# Interface mutations in an antibody Fv directed at a Shewanella TusA family protein

A phenylalanine on a β-strand marked one side of the site studied on the sulfurtransferase TusA family protein from Shewanella. On the other side lay a helix and loop rich in acidic residues. All structures and outcomes reported here came from a structural model and, although plausible, remain untested predictions.

Target sequence: MQIFDLKTTRCPEAMIYVRRALSSAISDNFKGDLQLRTIEQSMKRDLPYYLAQLEHSDVKLISAITSPLEESVKERWLEDAEAIEDDLLNIDEQIIFNIKFS

Starting Fv: VH: QVQLVQSGAEVRKPGASVTVSCKTSGYTRTGRSIVWVRQAPGQGLEWMGVIRRRRNTKYFAQKFKGRVTLTRDTSTSTVFMELSSLRSDDTAIYYCARYGKLPLRFGSTIALVFWGQGTLVTVSS VL: DIVMTQSPLSLPVTPGEAASISCRSSQSLLSSDRYTYLDWYLQKPGQSPQLLIYLVSNRATGVPHRFSGSGSGTEFTLKISRVEAEDVGVYYCMQDLKTPTFGQGTKVEIK

A model of the two together, with the target as the first chain:
Amino acid sequence: MQIFDLKTTRCPEAMIYVRRALSSAISDNFKGDLQLRTIEQSMKRDLPYYLAQLEHSDVKLISAITSPLEESVKERWLEDAEAIEDDLLNIDEQIIFNIKFS
Amino acid sequence: QVQLVQSGAEVRKPGASVTVSCKTSGYTRTGRSIVWVRQAPGQGLEWMGVIRRRRNTKYFAQKFKGRVTLTRDTSTSTVFMELSSLRSDDTAIYYCARYGKLPLRFGSTIALVFWGQGTLVTVSS
Amino acid sequence: DIVMTQSPLSLPVTPGEAASISCRSSQSLLSSDRYTYLDWYLQKPGQSPQLLIYLVSNRATGVPHRFSGSGSGTEFTLKISRVEAEDVGVYYCMQDLKTPTFGQGTKVEIK
């Protein structure tokens, strides 16, 4: 199982990165399970819509689960140098999408 | 390419203080956390503390609390580690290390990619 | 603090043999973010430590494929499929889940 953690990335960049990564995985004939994680609530709509629009693809959304976001995880993201504290203001949850490439 | 360059070897007497500098050179867009690790002769690696990128927040191993001071001079991209009230068992090589970005199949992570050359501190009467 | 325990502490090997180093943590290194924060470092004689493996099983840039990491929870293994002379040195596991701590080190040397 592979993990794609978008951390604090928001749309539109979040979906740009997701489209790019998923297209690359399809092109490389990647098989298996992918767990995509995001704090971007709009992806509840946008990711399933994108996956539904993929034709001729063996890529399926299996589940979407809301999970608590721990303080220790936030601290690690801040050390990534791509996040600032304001990105995490009042953020207590993340969404976990499980995607299967068959 | 990022390089960490440390100040030269130091000799001190017990009870004194020592300061080791760690300068980041090469391509970098922002400062990152600088970690300090030491290694006594013939011994393993021992984590001492970190000065974080954000707000220069500092965190120390319990063993070193009260004796280690970490500061940053952003104008020179240099971090300073001061160890006070030196004892003979503080004789060690002191390393600075910096987090770097590492690829995952999807996305990225960080780990201690960049290490300074080490600074020998000798504490003897 | 999370205690990291390595075994063996000394590992003499014949070139071309496989080597296996164990690392045990006093508590699970699995984070709520579902990553396992276990890294491996190599310190060659007279050199600074260098990152070898990150997040259990990912090889750092330039690390030969003869190095592999595995494990989960509290039990981790570093394997070298065929030891070469350049692999001599001290191998450390390190956890970065909380305040970082190193294992005691495993000295790999040619016998």

Numbering is sequential along each chain rather than following an antibody scheme. Antibody residues are marked VH or VL, and unmarked residues belong to the target. Each mutant was built on and compared with the current lead, initially the starting Fv.

## Mutant 1

VH Arg105Gly + VL Asp33Glu was predicted to be deleterious. VH Arg105 in CDR-H3 had rested against target Phe30, while VL Asp33 in CDR-L1 had touched Val73 and made a backbone hydrogen bond to Arg37. Glycine removed a contacting side chain and glutamate lengthened another, but the mutant could not be placed reliably, so the cause remained open.

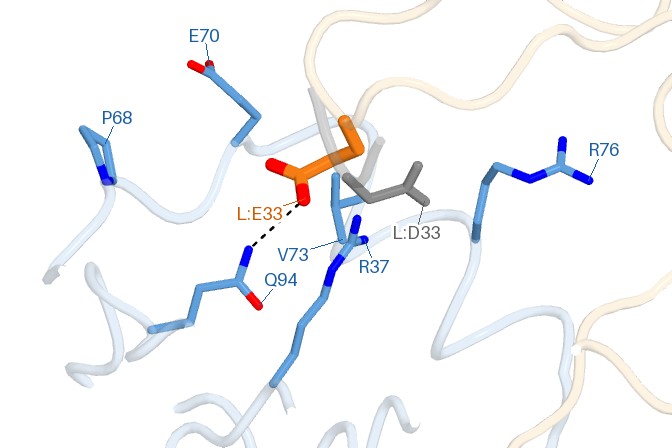
VL Asp33Glu near target Arg37, Val73 and Arg76, with the old side chain gray, the new one orange and target residues blue. Throughout, dashed lines are the polar contacts of just the one model drawn; only those that persist from model to model count as bonds in the text.

## Mutant 2

Computed binding went down with VH Arg32Val + VH Ser33Asn + VH Arg105Glu + VL Asp96Gln. In CDR-H1, VH Arg32 had contacted target Ala81 and VH Ser33 had hydrogen-bonded to Glu79. VH Arg105 had met Phe30, and VL Asp96 in CDR-L3 had made a backbone hydrogen bond to Arg76. No trustworthy complex emerged to show which change mattered.

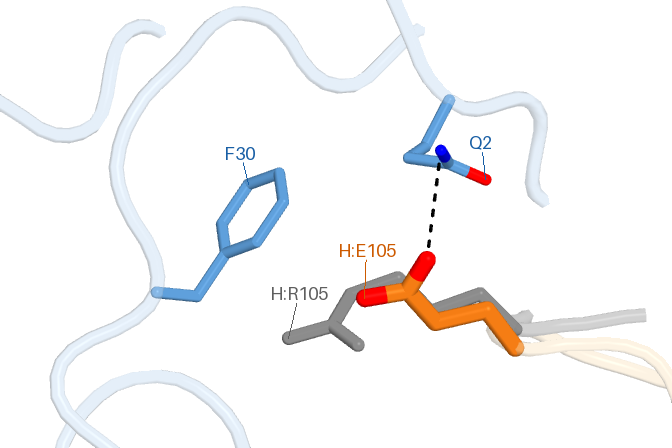
VH Arg105Glu beside target Gln2 and Phe30.

## Mutant 3

VH Phe106Met + VH Ile110Leu + VL Tyr35Arg + VL Tyr37Ile was predicted to weaken binding. VH Phe106 had occupied a largely hydrophobic patch formed by target Gln2, Phe4, Ala21, Ala25 and Leu34, and VH Ile110 had lain against Glu79 and Asp80. VL Tyr35 and VL Tyr37 had contacted Ile3 and Arg76, respectively. Removing the aromatic rings may have cost packing, although the new arrangement was uncertain.

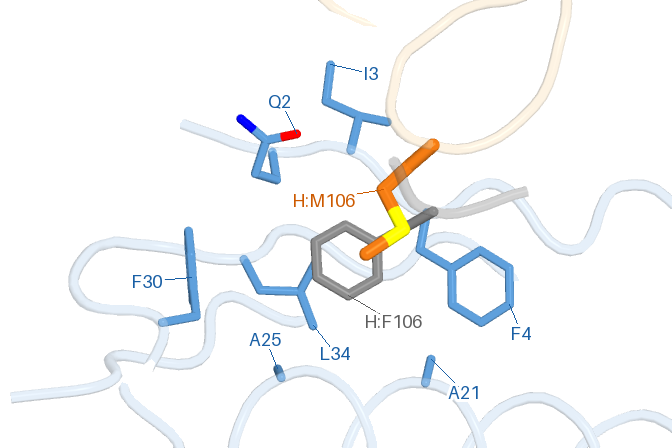
VH Phe106Met among target Phe4, Ala21, Ala25, Phe30 and Leu34.

## Mutant 4

With VH Gly107Ile + VL Arg34Asn, computed binding fell. VH Gly107 had grazed target Phe4, and VL Arg34 had leaned on Gln35 and the similarly charged Arg37. Any relief of charge repulsion was apparently insufficient, but without a dependable pose the contacts offered no explanation.

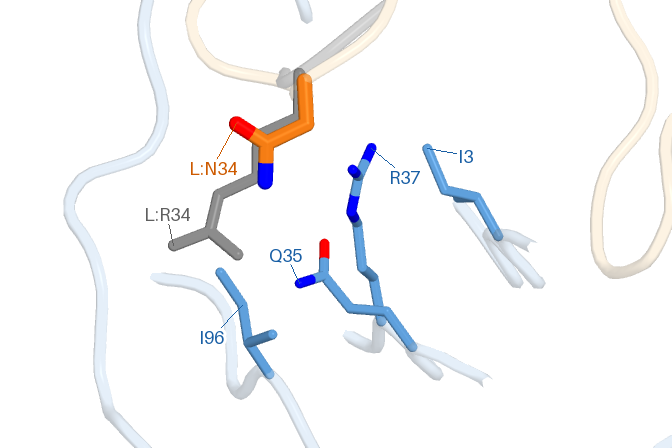
VL Arg34Asn, overlaid on the earlier design's pose, near target Ile3, Gln35 and Arg37.

## Mutant 5

The pair VH Arg105Val + VH Phe106Asp was predicted to be deleterious. These CDR-H3 neighbours had covered target Phe30 and the patch around Phe4. The mutant's binding mode was unresolved, but a carboxylate is costly to bury and probably suited this nonpolar surface poorly.

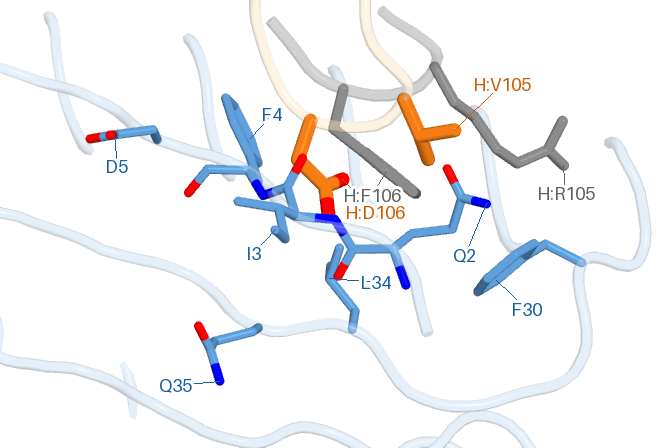
VH Arg105Val + VH Phe106Asp, superposed on the earlier design's pose, near target Phe4, Phe30 and Leu34.

## Mutant 6

VH Arg32Tyr + VH Lys101Thr was predicted to strengthen binding greatly and became the current lead. VH Tyr32 made no persistent contact where arginine had met target Ala81. In CDR-H3, VH Thr101 gave up the lysine's salt bridge to Glu82 and only brushed Asp80. Elsewhere, VH Arg52 in CDR-H2 gained a salt bridge to Glu79. The mutated residues' own contacts did not explain the gain, which may have arisen indirectly from better seating of the loops.

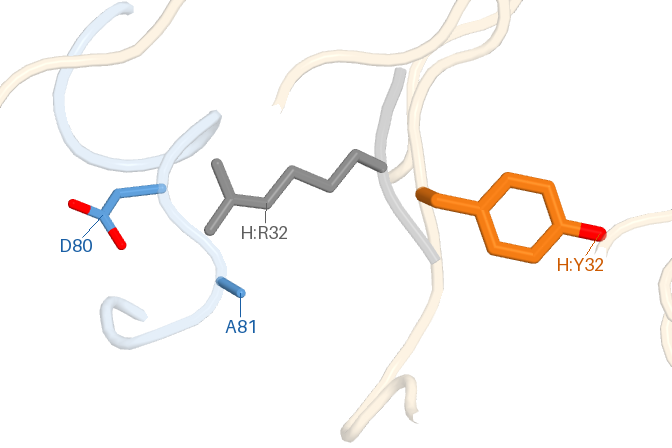
VH Arg32Tyr near target Asp80 and Ala81.

## Mutant 7

VH Arg53Ile + VH Arg54Tyr + VH Thr101Asn + VL Tyr35Leu lowered computed binding. VH Arg53 in CDR-H2 had hydrogen-bonded to the backbone of target Leu78 and Ala83, which an isoleucine side chain cannot do. VH Tyr54 lay against Ile84 and Glu85 without the former Glu85 salt bridge, VH Asn101 scarcely reached Glu82, and VL Leu35 lost Ile3. The Fv shifted and shed hydrogen bonds to Glu79 and Lys7, so no single mutation could be blamed.

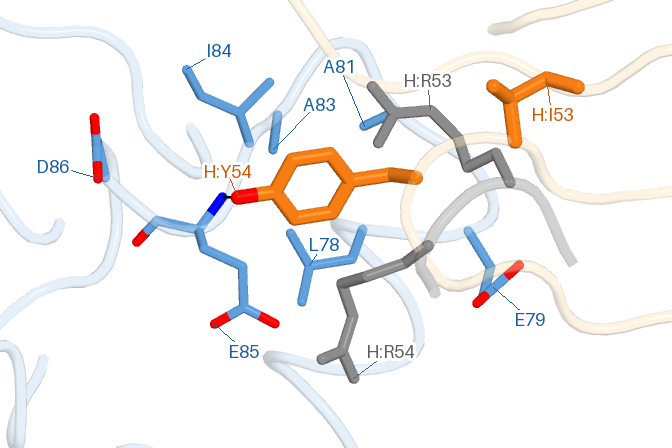
VH Arg53Ile + VH Arg54Tyr near target Leu78, Ala83, Ile84 and Glu85.

## Mutant 8

VH Ser33His + VH Arg52Asp + VH Tyr99His + VL Arg34Ser was predicted to be strongly deleterious. VH Ser33, VH Arg52 and, marginally, VH Tyr99 had converged on target Glu79, while VL Arg34 had contacted Ile3 and Arg37. No reliable pose was obtained. Replacing the salt-bridge partner of Glu79 with another acid plausibly turned attraction into repulsion.

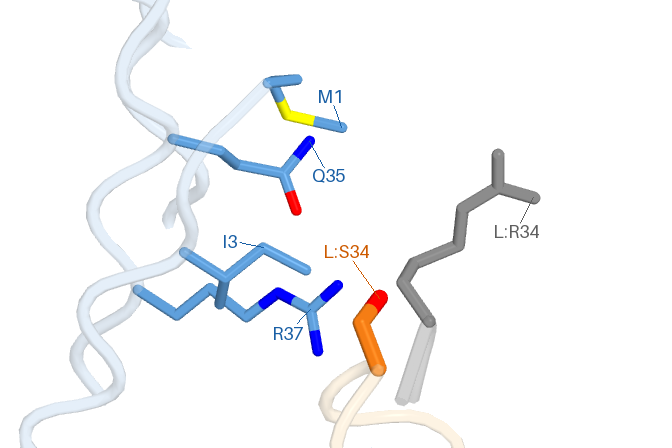
VL Arg34Ser beside target Ile3, Gln35 and Arg37.

## Mutant 9

Computed binding dropped sharply with VH Arg53Ile + VH Ser108Asp. The first mutation removed the side chain that had bonded to the target backbone at Leu78 and Ala83. The second placed a charge at a CDR-H3 position that had made a backbone hydrogen bond to Lys7. Either could have contributed, as the complex was too uncertain to interpret.

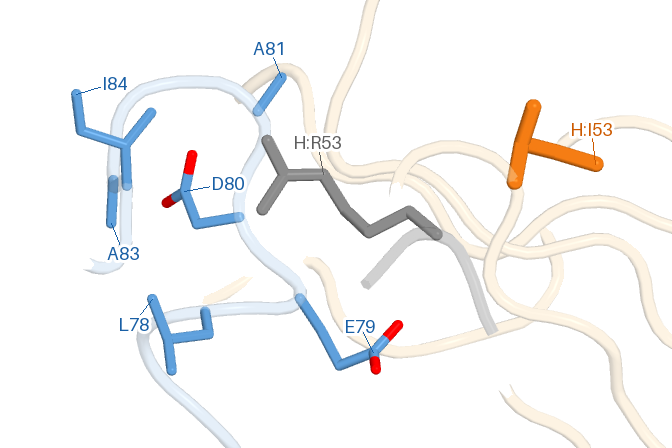
VH Arg53Ile, laid onto the earlier design's pose, near target Leu78, Glu79 and Ala83.

## Mutant 10

VH Arg52Tyr + VH Ile110Val was predicted to weaken binding. VH Tyr52 still touched target Glu79 but could not form the salt bridge. The shorter VH Val110 kept Asp80 and lost Glu79, and VL Arg34 lost its packing with Ile3. The missing charge pair seemed the likelier cause, although it was not tested alone.

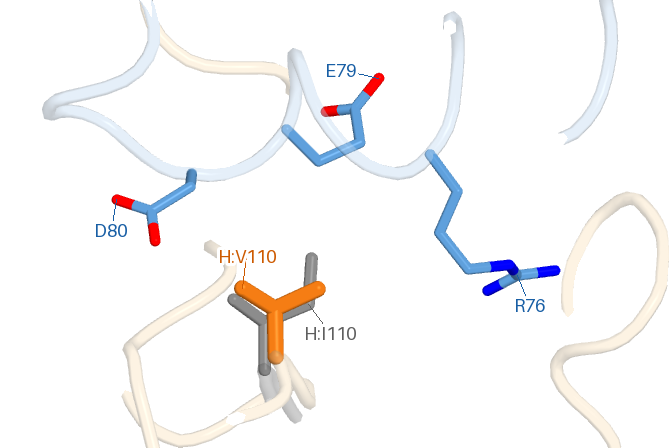
VH Ile110Val near target Arg76, Glu79 and Asp80.

## Mutant 11

For VH Arg29Lys + VH Phe106Val, computed binding went down steeply. VH Arg29 in CDR-H1 had formed a salt bridge with target Glu82, and VH Phe106 had nestled among Phe4, Phe30, Leu34 and their neighbours. The new contacts could not be assigned. Because lysine preserved the charge, the exchange of a broad ring for a small branched side chain was the more suspect change.

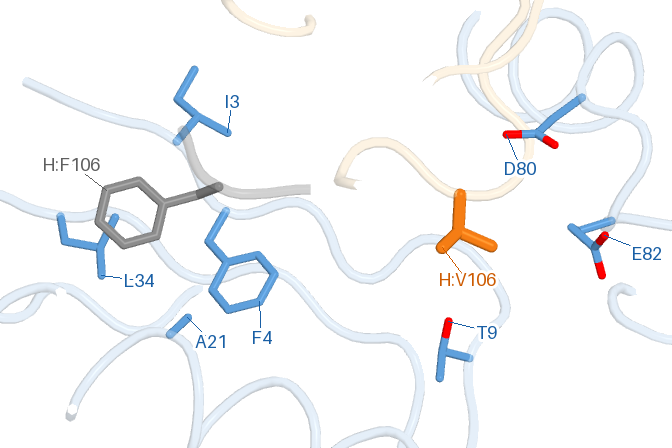
VH Phe106Val, overlaid on the earlier design's pose, with target Phe4, Ala21 and Leu34.

## Mutant 12

VH Arg54Tyr + VL Arg34Gly was predicted to be beneficial, and both mutations were carried forward. VH Tyr54 stayed against target Leu78 and Glu85, although both its own salt bridge to Glu85 and that of VH Arg55 disappeared. VL Gly34 only skimmed Ile3 and Arg37, and removing a positive charge beside Arg37 may have eased repulsion. New hydrogen bonds joined VH Thr30 to the Ala81 backbone and VH Thr101 to Asp80, while VH Tyr99 settled against Glu79.

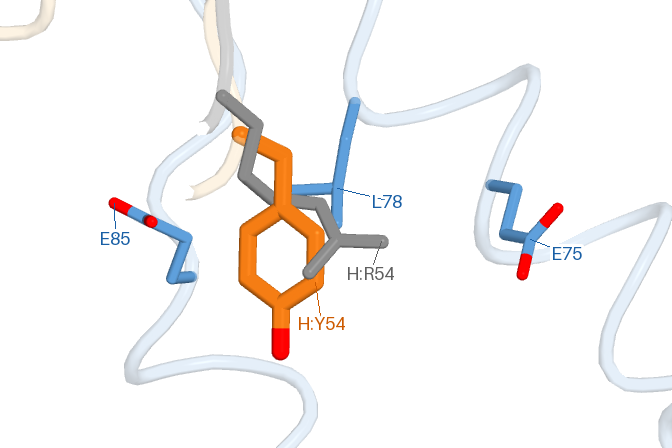
VH Arg54Tyr beside target Glu75, Leu78 and Glu85.

## Mutant 13

VH Thr101Arg + VH Phe106Ile was predicted to weaken binding severely. VH Arg101 replaced a hydrogen bond to target Asp80 with salt bridges to Asp80 and Glu82. However, VH Ile106 retained only Phe4 from the hydrophobic patch, and VH Arg105 lost Phe30. The added charge pairs apparently could not compensate for the lost aromatic packing.

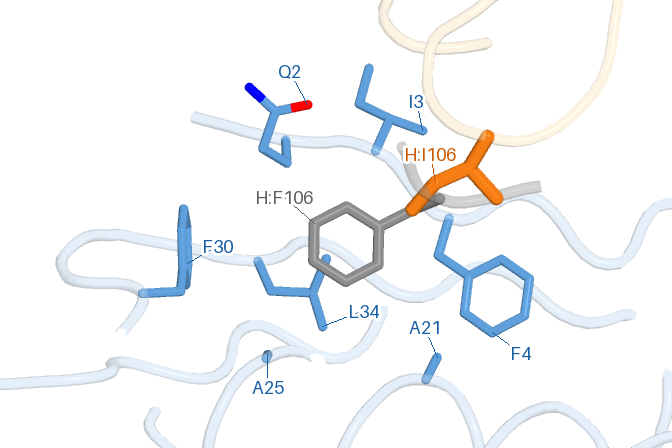
VH Phe106Ile among target Phe4, Ala25, Phe30 and Leu34.

## Mutant 14

Computed binding went up with VH Tyr32Leu + VH Tyr54Arg + VH Ile110Val + VL Pro100Gly, which became the current lead. Where tyrosine had only packed, the restored VH Arg54 formed salt bridges with target Glu71 and Glu85, despite lying near Lys74. VH Arg55 also paired with Glu71, and VH Arg53 gained a hydrogen bond to the Ala81 backbone as VH Thr30 lost its own.

VH Leu32 lightly touched Ala81, VH Val110 preserved the contacts with Glu79 and Asp80, and VL position 100 still made no lasting contact. Better charge matching in CDR-H2 was a plausible explanation, but the mutations were not separated.

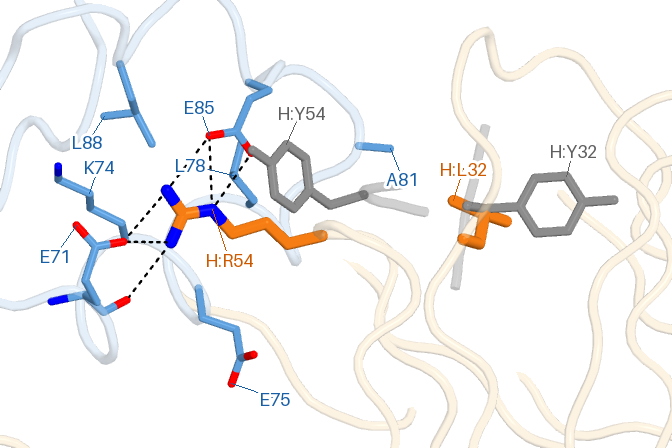
VH Tyr32Leu + VH Tyr54Arg with target Glu71, Lys74, Leu78, Ala81 and Glu85.

## Mutant 15

VH Arg105His + VH Val110Gly was predicted to be highly deleterious. VH Arg105 had paired with target Asp28 while resting on Phe30, whereas histidine merely grazed Gln2. VH Gly110 surrendered most of the packing against Glu79 and Asp80. The pose moved and VH Arg55 lost Glu71, suggesting that these CDR-H3 side chains together helped position the Fv.

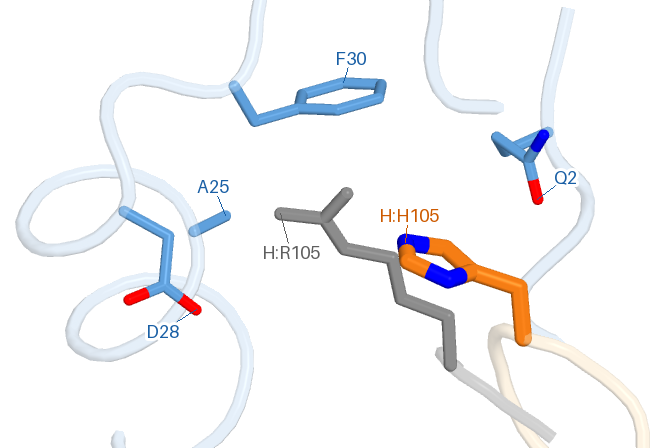
VH Arg105His near target Gln2, Asp28 and Phe30.

## Mutant 16

With VH Tyr99His + VH Gly107Ile, computed binding fell greatly. VH His99 kept its contact with target Glu79 and added a hydrogen bond, and VH Ile107 pressed against Phe4 and Asp5 where glycine had hardly touched. These local gains did not account for the outcome. The cost may have lain elsewhere, since VH Arg52 lost its salt bridge to Glu75 and approached the positive Arg76, and VH Arg53 lost its hydrogen bond to Ala81.

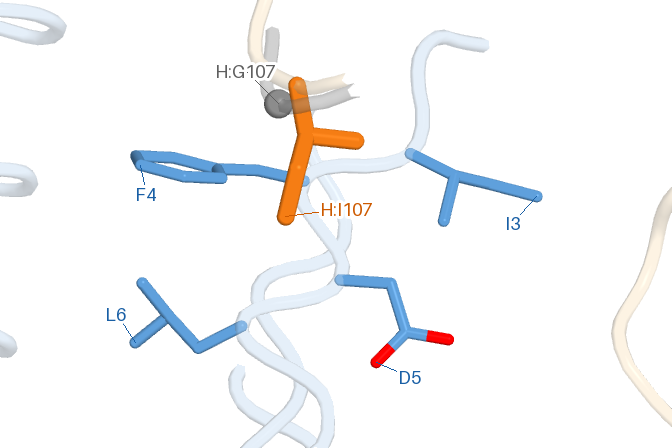
VH Gly107Ile beside target Phe4 and Asp5.

## Mutant 17

VH Arg55His + VL Gly34Thr + VL Tyr35Leu + VL Asp96Glu was predicted to weaken binding. VH His55 lacked the arginine's salt bridges to target Glu71 and Glu85, and VL Leu35 no longer held Ile3. Those losses probably outweighed a new hydrogen bond from VL Thr34 to Arg37. VL Glu96 retained the backbone hydrogen bond to Arg76.

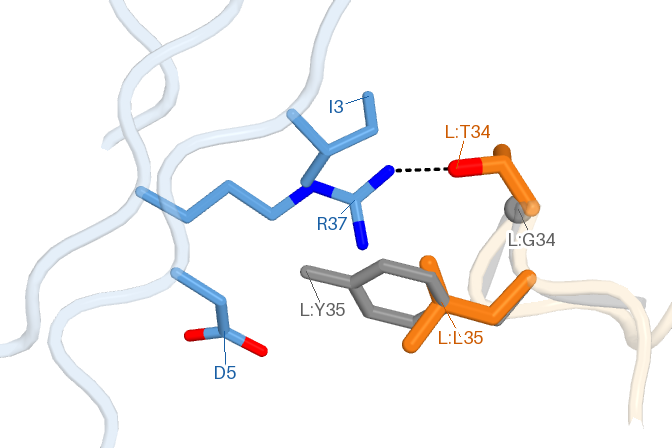
VL Gly34Thr + VL Tyr35Leu near target Ile3, Asp5 and Arg37.

## Final design and predicted preferences

Mutant 14 ranked best overall, with predicted binding far above that of the starting Fv. It differed from the start by VH Arg32Leu + VH Lys101Thr + VH Ile110Val + VL Arg34Gly + VL Pro100Gly.

Final Fv: VH: QVQLVQSGAEVRKPGASVTVSCKTSGYTRTGLSIVWVRQAPGQGLEWMGVIRRRRNTKYFAQKFKGRVTLTRDTSTSTVFMELSSLRSDDTAIYYCARYGTLPLRFGSTVALVFWGQGTLVTVSS VL: DIVMTQSPLSLPVTPGEAASISCRSSQSLLSSDGYTYLDWYLQKPGQSPQLLIYLVSNRATGVPHRFSGSGSGTEFTLKISRVEAEDVGVYYCMQDLKTGTFGQGTKVEIK

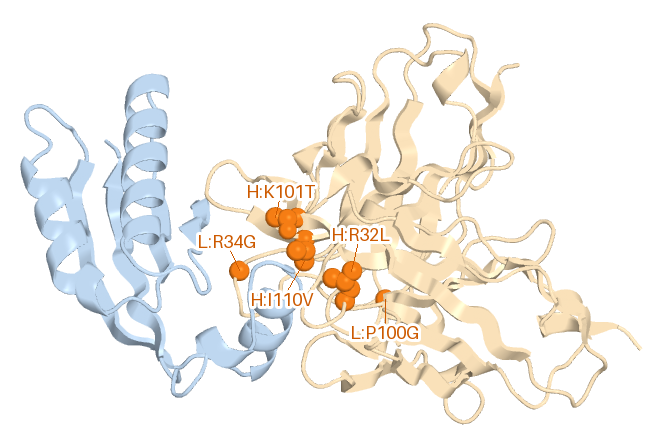
The final complex, with the target pale blue, the Fv pale orange and side chains that differ from the start as orange spheres.

The predictions favored an aromatic ring at VH position 106 for the hydrophobic patch around target Phe4, with VH Arg105 alongside to reach Asp28 and Phe30. For the acidic face, they favored arginines at VH positions 52 to 55, which paired with Glu71, Glu75, Glu79 and Glu85 or bonded to the target backbone, although tyrosine was tolerated at VH position 54. Support came from VH Ser33, VH Tyr99 and a branched aliphatic residue at VH position 110 around Glu79, and from VL Tyr35 and VL Tyr37 against Ile3 and Arg76.

The predictions disfavored mutants that replaced VH Phe106 with a nonaromatic residue, put isoleucine in place of VH Gly107, or removed arginine from VH positions 52, 53, 55 or 105. Positive charge was not favored everywhere, since the best design had neutral residues at VH positions 32 and 101 and at VL position 34 beside target Arg37. Because every mutant combined mutations, these preferences for individual positions remained inferences.